# Variants of an antibody Fv against an HTH gntR-type domain-containing protein

Target sequence: MKIIINTSLMVPIYEQIVDQIKMLIRNGELKENDNLPSVRALAKELKISALTVKKAYDNLESEGFTVTVHGKGTYVAATNTELLLEEQKKELEADLEQAIQKGRRCGICDEDIKSLFELILEG

Starting Fv: VH: QVQLVQSGAEVKKPGASVKVSCKASGYQLINHVMHWVRQAPGQGLEWMGWIFALRDDTNYAQKVQGRVTMTADTSTSTAYMDLRSLRSDDTAVYYCARSTSRYGFDVWGQGTTVTVSS VL: DIVMTQTPLSLSVTPGQPASISCKSSQSVVDSDGFTDLYWYLQKPGQPPQLLIYEVSNRASGVPDRFSGSGSGTDFTLKISRVEAEDVGIYYCMQTAGEHYTFGQGTKVEIK

A model of the two together, with the target as the first chain:
Amino acid sequence: MKIIINTSLMVPIYEQIVDQIKMLIRNGELKENDNLPSVRALAKELKISALTVKKAYDNLESEGFTVTVHGKGTYVAATNTELLLEEQKKELEADLEQAIQKGRRCGICDEDIKSLFELILEG
Amino acid sequence: QVQLVQSGAEVKKPGASVKVSCKASGYQLINHVMHWVRQAPGQGLEWMGWIFALRDDTNYAQKVQGRVTMTADTSTSTAYMDLRSLRSDDTAVYYCARSTSRYGFDVWGQGTTVTVSS
Amino acid sequence: DIVMTQTPLSLSVTPGQPASISCKSSQSVVDSDGFTDLYWYLQKPGQPPQLLIYEVSNRASGVPDRFSGSGSGTDFTLKISRVEAEDVGIYYCMQTAGEHYTFGQGTKVEIK
């Protein structure tokens, strides 16, 4: 598992860890039942506090992406189709917003943007 | 709303077995560890073990090792605790409890009274 | 197994006064990640236990701030700054650092 911390970003380190682990789960690099590194091991690897890693792991579990068994480890949760679909829909929403804003910057009116969307759905 | 609802009270003879059920709602059973805790009349809490359905893994307290089987049916969202070769000192209220991360046992069932008497 | 020893086993308190419960473990309850796996539960009369404190000092959701936990290593304390009628019940400490989890014997808190 490769996590890259960028201290130049305005994003807290624990959020960077959460977002990257979610991406690895989403793209299949981390599979259901895979064992994540221990809090201590990942903190050592990334040269950050164990509390920061713990916060990231707690967030992942509260969102349903991982499960922790005391004395045993933290594991990738069983596939939740609803959770994965919800995350994919958020990504689609962001892409659509970006495309709409690009159209507006080009001077395309909202009605013409709607027509393009409908045409694309047919194609 | 996260909720654990257990099966009803049982009366058993020594040497029999009991199977207590714990139906989970409001979360996915496979993605959490389920614990079983019992309490004899007038006594304290005794942890019996846990089941982690995702890995089909269990861990049993030494005192009940060999007599207990914990299972989970993720399709019905129900955990089970089967205690065999019952003795009178197995008379207790049996609880299921869920754990989440490092937060301890955050949701408990209502308890199931098991009475073992001749 | 790690033995958890609570003192006192029974406590009678005047309403509005503080209460303090000690929990001692037979060995360290610090896990391999460096976190202390010590928990407190309250069992009110006729009810299942409920989580009060996780990892020594963190209050569970909905727990009033009059409850506080402290300690380290093998010595832990639960304090109630002002005992109220709803605080009556049996308090248990628990550890999850060992292979098998264990509870203390319980401390019964009553109102005088």

The target is an HTH gntR-type domain-containing protein. Binder residues carry the prefix HC (heavy chain) or LC (light chain), and residues without a prefix belong to the target. Numbering runs sequentially along each chain and follows no antibody scheme. All structures and binding effects described here are predicted by computation, not measured in a laboratory.

The site spans helices, strands and loops. In the starting design, CDR-L1 lies against the target's helical residues V39, R40, A50, L51 and K54, and LC E55 forms a salt bridge with K54. CDR-H2 covers the strand residues V67, V69, K72 and Y75, while CDR-H1 meets the loop at A77 and A78. CDR-H3 reaches the acidic helical residues D58 and E61 and the loop residue H70, which CDR-L3 also contacts.

Each mutant is built on, and compared with, the best design so far, called the template.

## The target loops at H70 and A78

LC D37->L raises predicted affinity. The aspartate in CDR-L1 only grazes target H70, whereas leucine packs against it. A nonpolar side chain probably suits the histidine ring better than a carboxylate that is costly to shield from water. The gain comes despite the loss of a hydrogen bond from LC D33 to the V39 backbone, and this mutant becomes the template.

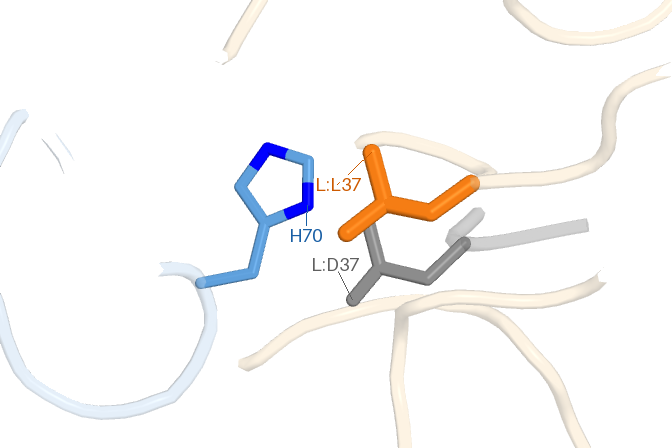
LC D37->L beside target H70, with the old side chain in gray, the new one in orange and the target in blue. The close-ups each come from a single predicted structure, whose polar contacts are dashed; the text follows the consensus of the predictions, so the two can differ.

With HC N31->V + LC Y101->R, predicted affinity falls sharply. In the template, HC N31 of CDR-H1 rests on target A77 and A78 and hydrogen-bonds to the A78 backbone, while LC Y101 of CDR-L3 brushes H70. The mutant cannot be placed reliably on the target, so its contacts are unknown. Valine has no side-chain group for that hydrogen bond, but either change could be responsible, and neither is kept.

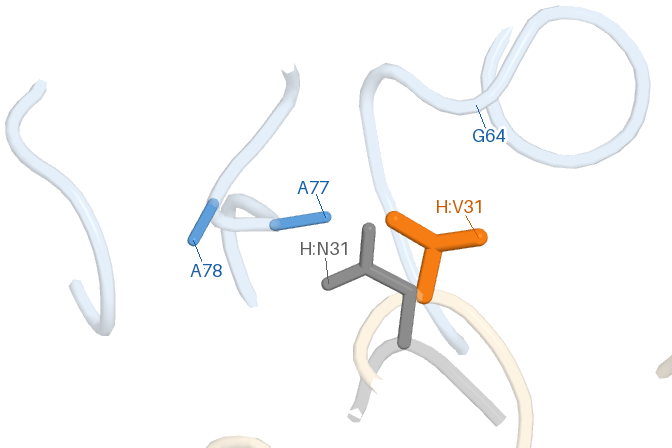
HC N31->V with target G64, A77 and A78.

HC N31->M alone also causes a large fall in predicted affinity. Again no dependable model of the complex emerges, so replacing this asparagine is enough to disrupt the prediction. Methionine is longer and lacks the amide, which suggests that the backbone around target A78 needs a compact polar partner.

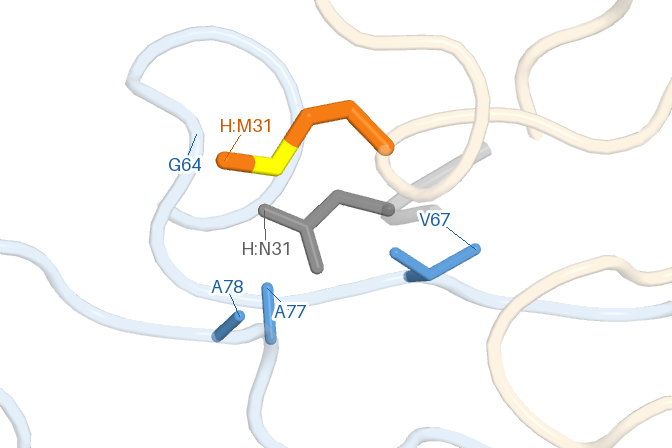
HC N31->M with target G64, V67, A77 and A78.

## The acidic helix face and the strand surface

Predicted affinity rises with HC T100->S + HC R102->K, both in CDR-H3. Serine, like the threonine before it, makes only marginal contact with target E61. In the template, HC R102 packs against D58 and forms a salt bridge with it, and lysine keeps the packing without the bridge. The contacts do not explain the gain, and neither change can be credited alone. Both enter the template.

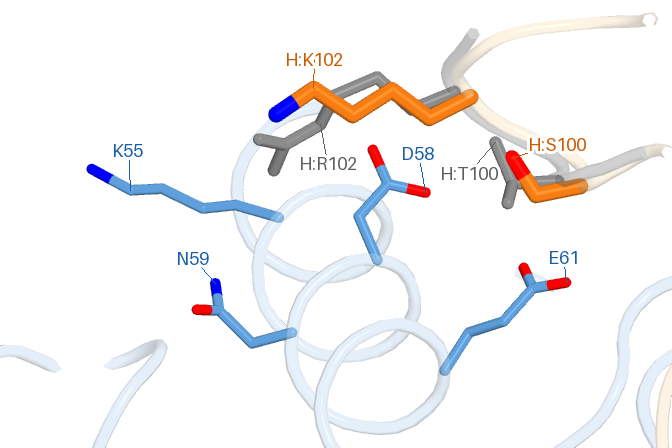
HC T100->S + HC R102->K with target K55, D58, N59 and E61.

HC W50->Q + LC Y39->T lowers predicted affinity. The CDR-H2 tryptophan lies against target V69 and K72, whereas glutamine scarcely reaches V69. In CDR-L1, threonine gives up the tyrosine's faint contact with H70. Elsewhere, HC S101 gains a hydrogen bond to E61, but bonds from HC S101 and LC T96 to H70 and from HC R55 to the N33 backbone disappear. Losing the broad indole surface is a plausible cause, although the two changes are not separated. The template stands.

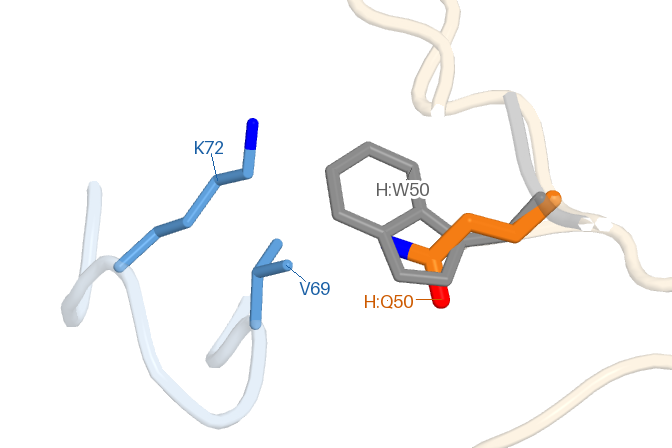
HC W50->Q with target V69 and K72.

For HC K102->R + LC G34->D, predicted affinity also falls. Arginine restores the salt bridge with target D58, and the new CDR-L1 aspartate forms one with R40, which the glycine hardly touches. HC S101 trades a hydrogen bond to H70 for one to E61. The new ion pairs may not repay the cost of shedding water, or the loop may need the flexibility of glycine. Neither change is carried forward.

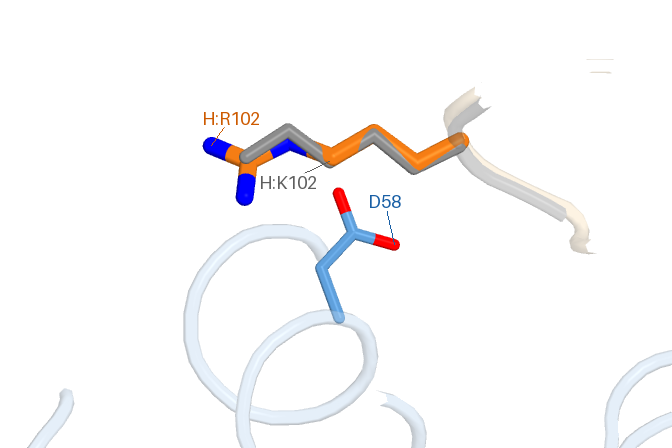
HC K102->R with target D58.

## Light-chain loops and the surroundings of H70

LC D31->N leaves predicted affinity about the same. Neither residue makes a persistent contact with the target from this CDR-L1 position, so the charge appears to matter little. The template keeps the aspartate.

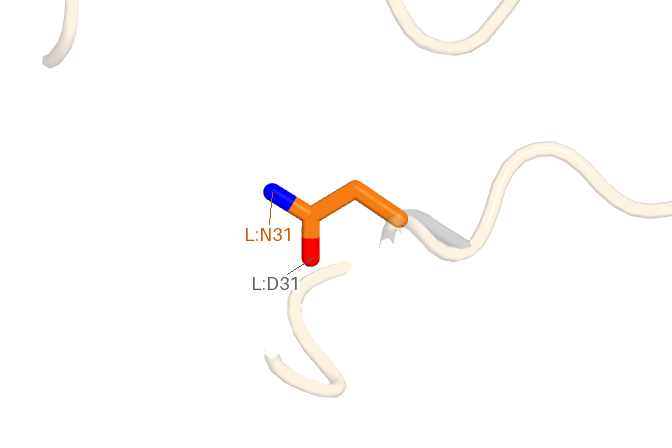
LC D31->N, with no target residue near enough to be drawn.

Predicted affinity is similarly steady after LC D33->N, which is not adopted. Asparagine reproduces both the packing on target V39 and the hydrogen bond to the R40 backbone. These contacts seem to depend on the shape and polarity that the two side chains share, more than on a negative charge.

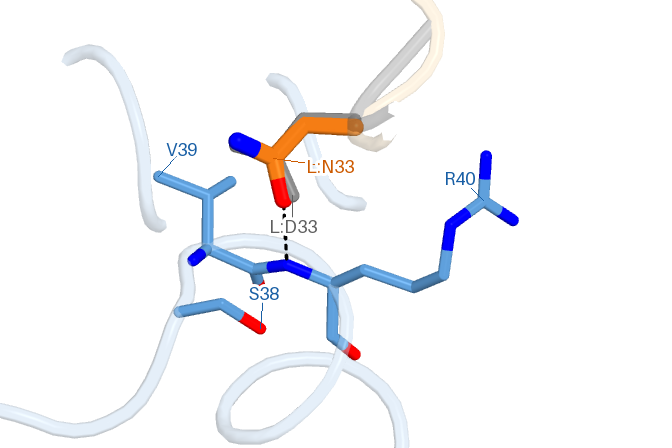
LC D33->N with target S38, V39 and R40.

LC Y101->D makes no appreciable difference to predicted affinity. The tyrosine's glancing contact with target H70 disappears, and LC T96 loses both its packing and its hydrogen bond there. HC S101 now packs against H70 and exchanges a hydrogen bond to that residue for one to E61. The network around H70 apparently can rearrange at little net cost. The template retains the tyrosine.

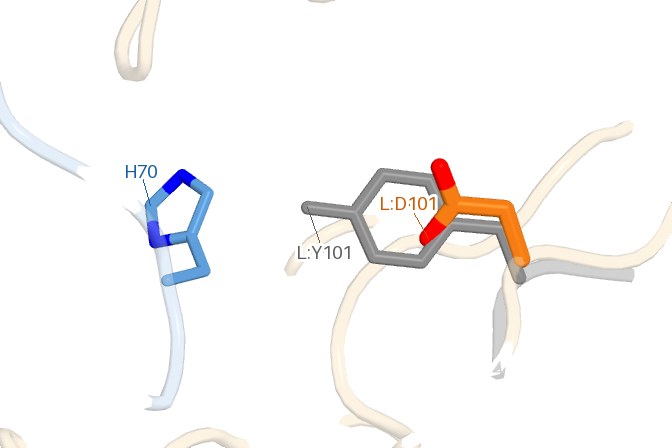
LC Y101->D with target H70.

With HC S101->A, predicted affinity again holds level. Alanine preserves the backbone hydrogen bonds from CDR-H3 to target E61 and H70, along with the packing on T68, and loses only the side-chain bond to H70. The hydroxyl therefore looks dispensable, although serine stays in the template.

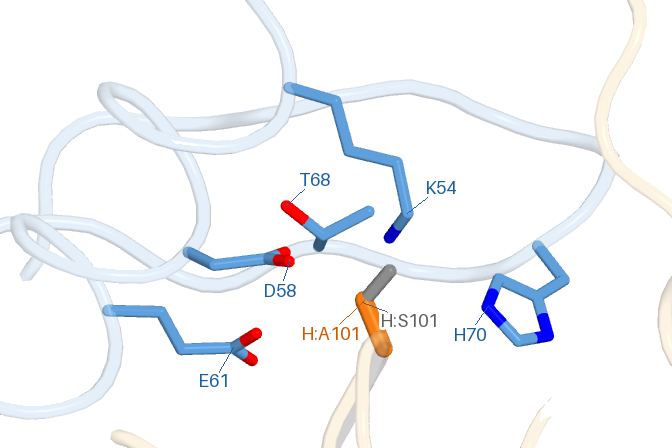
HC S101->A with target K54, D58, E61, T68 and H70.

A fall in predicted affinity follows LC D33->T. Threonine still lies against target V39 but lacks the hydrogen bond to the R40 backbone that aspartate and asparagine both make. LC F35 also loses its packing on V39, and LC T96 its hydrogen bond to H70. HC S101 shifts a hydrogen bond from H70 to E61 and packs against H70. The branched side chain probably cannot put its polar group where the R40 backbone needs it, and the change is dropped.

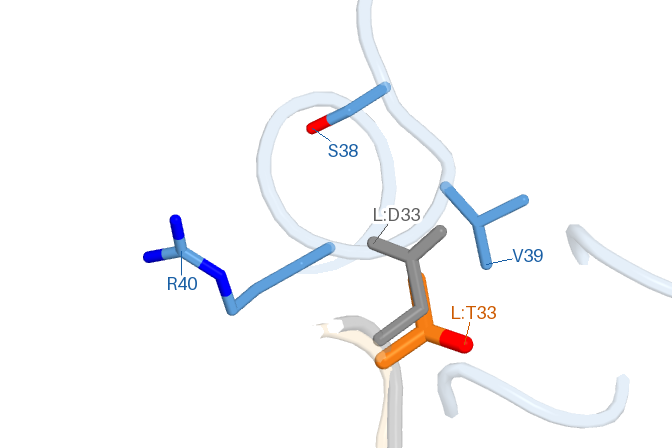
LC D33->T with target S38, V39 and R40.

## Heavy-chain loops across the helix, strands and A78 loop

HC F52->G + HC S101->E sends predicted affinity down steeply. In the template, HC F52 of CDR-H2 covers target V67, V69 and Y75, and HC S101 sits against E61, T68 and H70. No reliable bound arrangement is found for the mutant. Glycine removes a hydrophobic side chain and glutamate brings negative charge toward an acidic surface, so either could contribute. The template is unchanged.

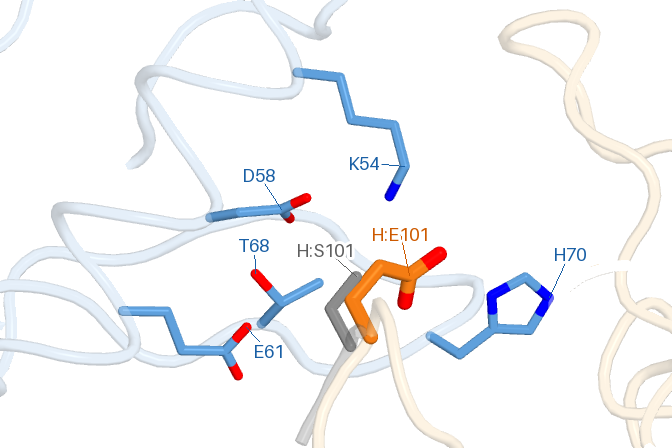
HC S101->E, from the paired mutant, with target K54, D58, E61, T68 and H70.

Predicted affinity falls with HC K102->T. Lysine's packing against target D58 gives way to a hydrogen bond from threonine, while HC S101 gains hydrogen bonds to D58 and E61 and loses one to H70. The added polar contacts do not compensate, possibly because a long, positively charged side chain better complements this acidic helix face.

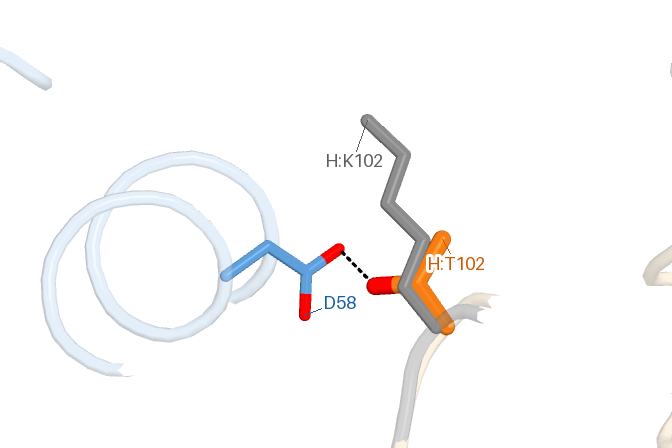
HC K102->T with target D58.

On its own, HC S101->E produces a large fall in predicted affinity. The backbone hydrogen bonds to target E61 and H70 and the packing on T68 survive, and glutamate even forms a salt bridge with K54. However, its carboxylate sits close to those of D58 and E61. Since alanine is tolerated here, charge repulsion, perhaps with added bulk, is a likelier cause than the missing hydroxyl. This change could account for the fall in the earlier pair, which leaves the effect of HC F52->G unresolved.

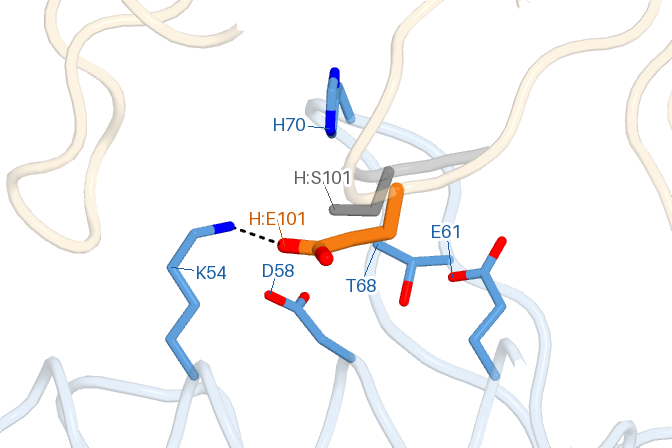
HC S101->E as a single change, with target K54, D58, E61, T68 and H70.

HC N31->D reduces predicted affinity. Aspartate keeps the contact with target A77 and the hydrogen bond to the A78 backbone, but its packing moves from A78 to T79, where it bonds to both backbone and side chain. HC Q28 also comes against T79, and HC L54 loses contact with E32. The retained backbone bond may be why the fall is smaller than with methionine. The contacts alone do not clearly explain why asparagine is preferred, though partly burying a charge may be costly.

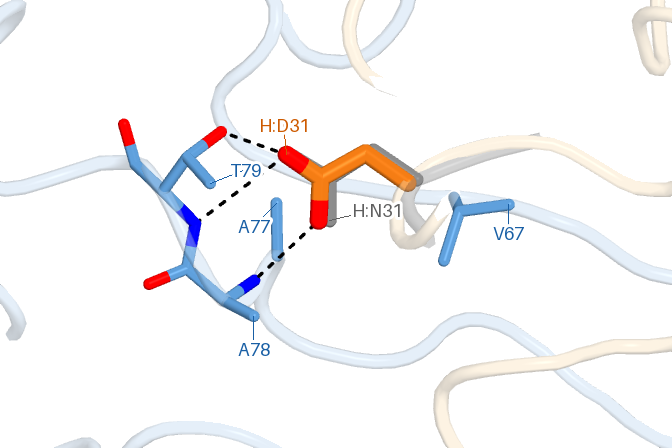
HC N31->D with target V67, A77, A78 and T79.

After HC K102->Y, predicted affinity falls far below that of the template. Tyrosine leaves target D58 and lies against K54, T68 and H70. The neighbouring HC S101 loses its packing on T68 and a hydrogen bond to H70, and instead bonds to D58 and packs against E61. The ring seems to intrude on the serine's place, and like threonine it removes the positive charge near D58. Lysine is retained.

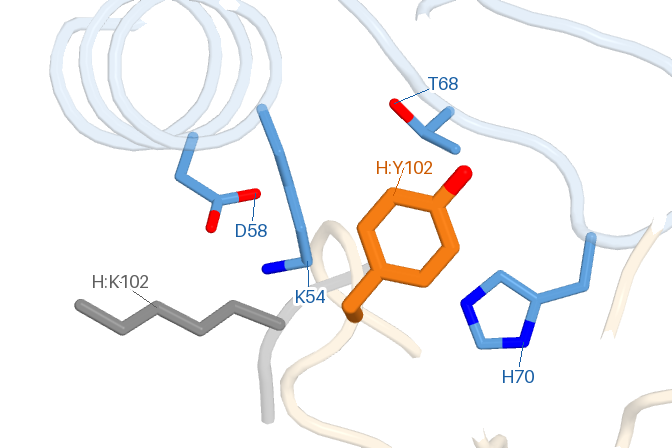
HC K102->Y with target K54, D58, T68 and H70.

HC F52->L brings a rise in predicted affinity. Phenylalanine contacts target V67, V69 and Y75, whereas leucine contacts only V67. HC L54 gains packing on A77, but HC V33 loses its contact with V69 and HC R55 its hydrogen bond to the N33 backbone. These contacts offer no clear explanation for the gain, though a smaller aliphatic side chain may let CDR-H2 settle more comfortably on the strands. The change is kept.

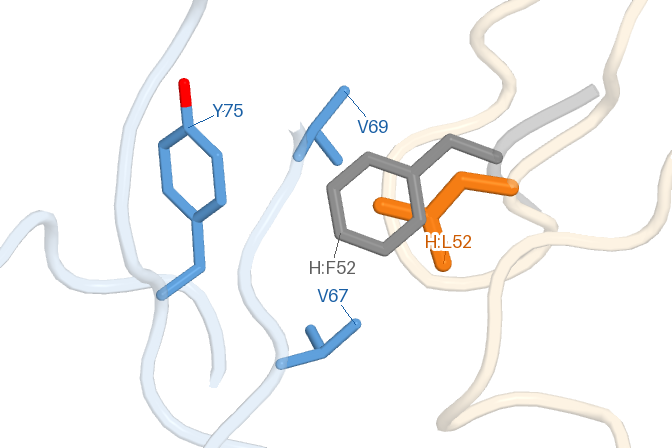
HC F52->L with target V67, V69 and Y75.

## The whole interface

The best design of the series carries LC D37->L + HC T100->S + HC R102->K + HC F52->L. Its predicted affinity is far above that of the starting Fv, and its interface is modelled with confidence.

Final Fv: VH: QVQLVQSGAEVKKPGASVKVSCKASGYQLINHVMHWVRQAPGQGLEWMGWILALRDDTNYAQKVQGRVTMTADTSTSTAYMDLRSLRSDDTAVYYCARSSSKYGFDVWGQGTTVTVSS VL: DIVMTQTPLSLSVTPGQPASISCKSSQSVVDSDGFTLLYWYLQKPGQPPQLLIYEVSNRASGVPDRFSGSGSGTDFTLKISRVEAEDVGIYYCMQTAGEHYTFGQGTKVEIK

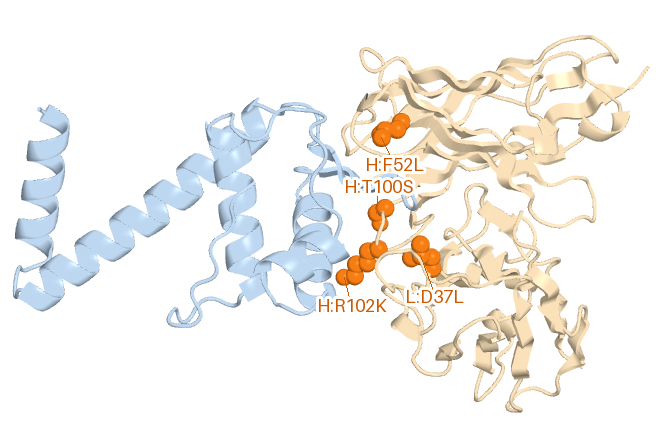
The final complex, with the target in pale blue, the binder in pale orange and the side chains that differ from the start as orange spheres.

On the target's strands and nearby loops, the predictions favor hydrophobic packing bordered by polar contacts. Leucine is preferred to phenylalanine at HC 52, against V67, and tryptophan at HC 50 covers V69 and K72, although it is replaced only in a paired mutant. HC 31 favors asparagine, a compact neutral partner for the A78 backbone, over methionine or aspartate. HC I30, HC L54, HC R55 and the salt bridge from HC D57 to K72 complete this region but are not varied.

At the acidic helix face, the predictions favor a small neutral residue at HC 101, either serine or alanine, and lysine at HC 102, adopted together with serine at HC 100. On the light chain they favor leucine at LC 37 against H70, and aspartate or asparagine at LC 33 for the R40 backbone. The unvaried LC F35 and LC E55 supply helix packing and a salt bridge with K54, while LC 31 tolerates asparagine and LC 101 aspartate.

The changes to avoid, by these predictions, are a negative charge beside target D58 and E61, threonine or a bulky ring at HC 102, and side chains that give up the backbone hydrogen bonds at A78 or R40. An added salt bridge or hydrogen bond is not, by itself, a reliable sign of higher predicted affinity for this target.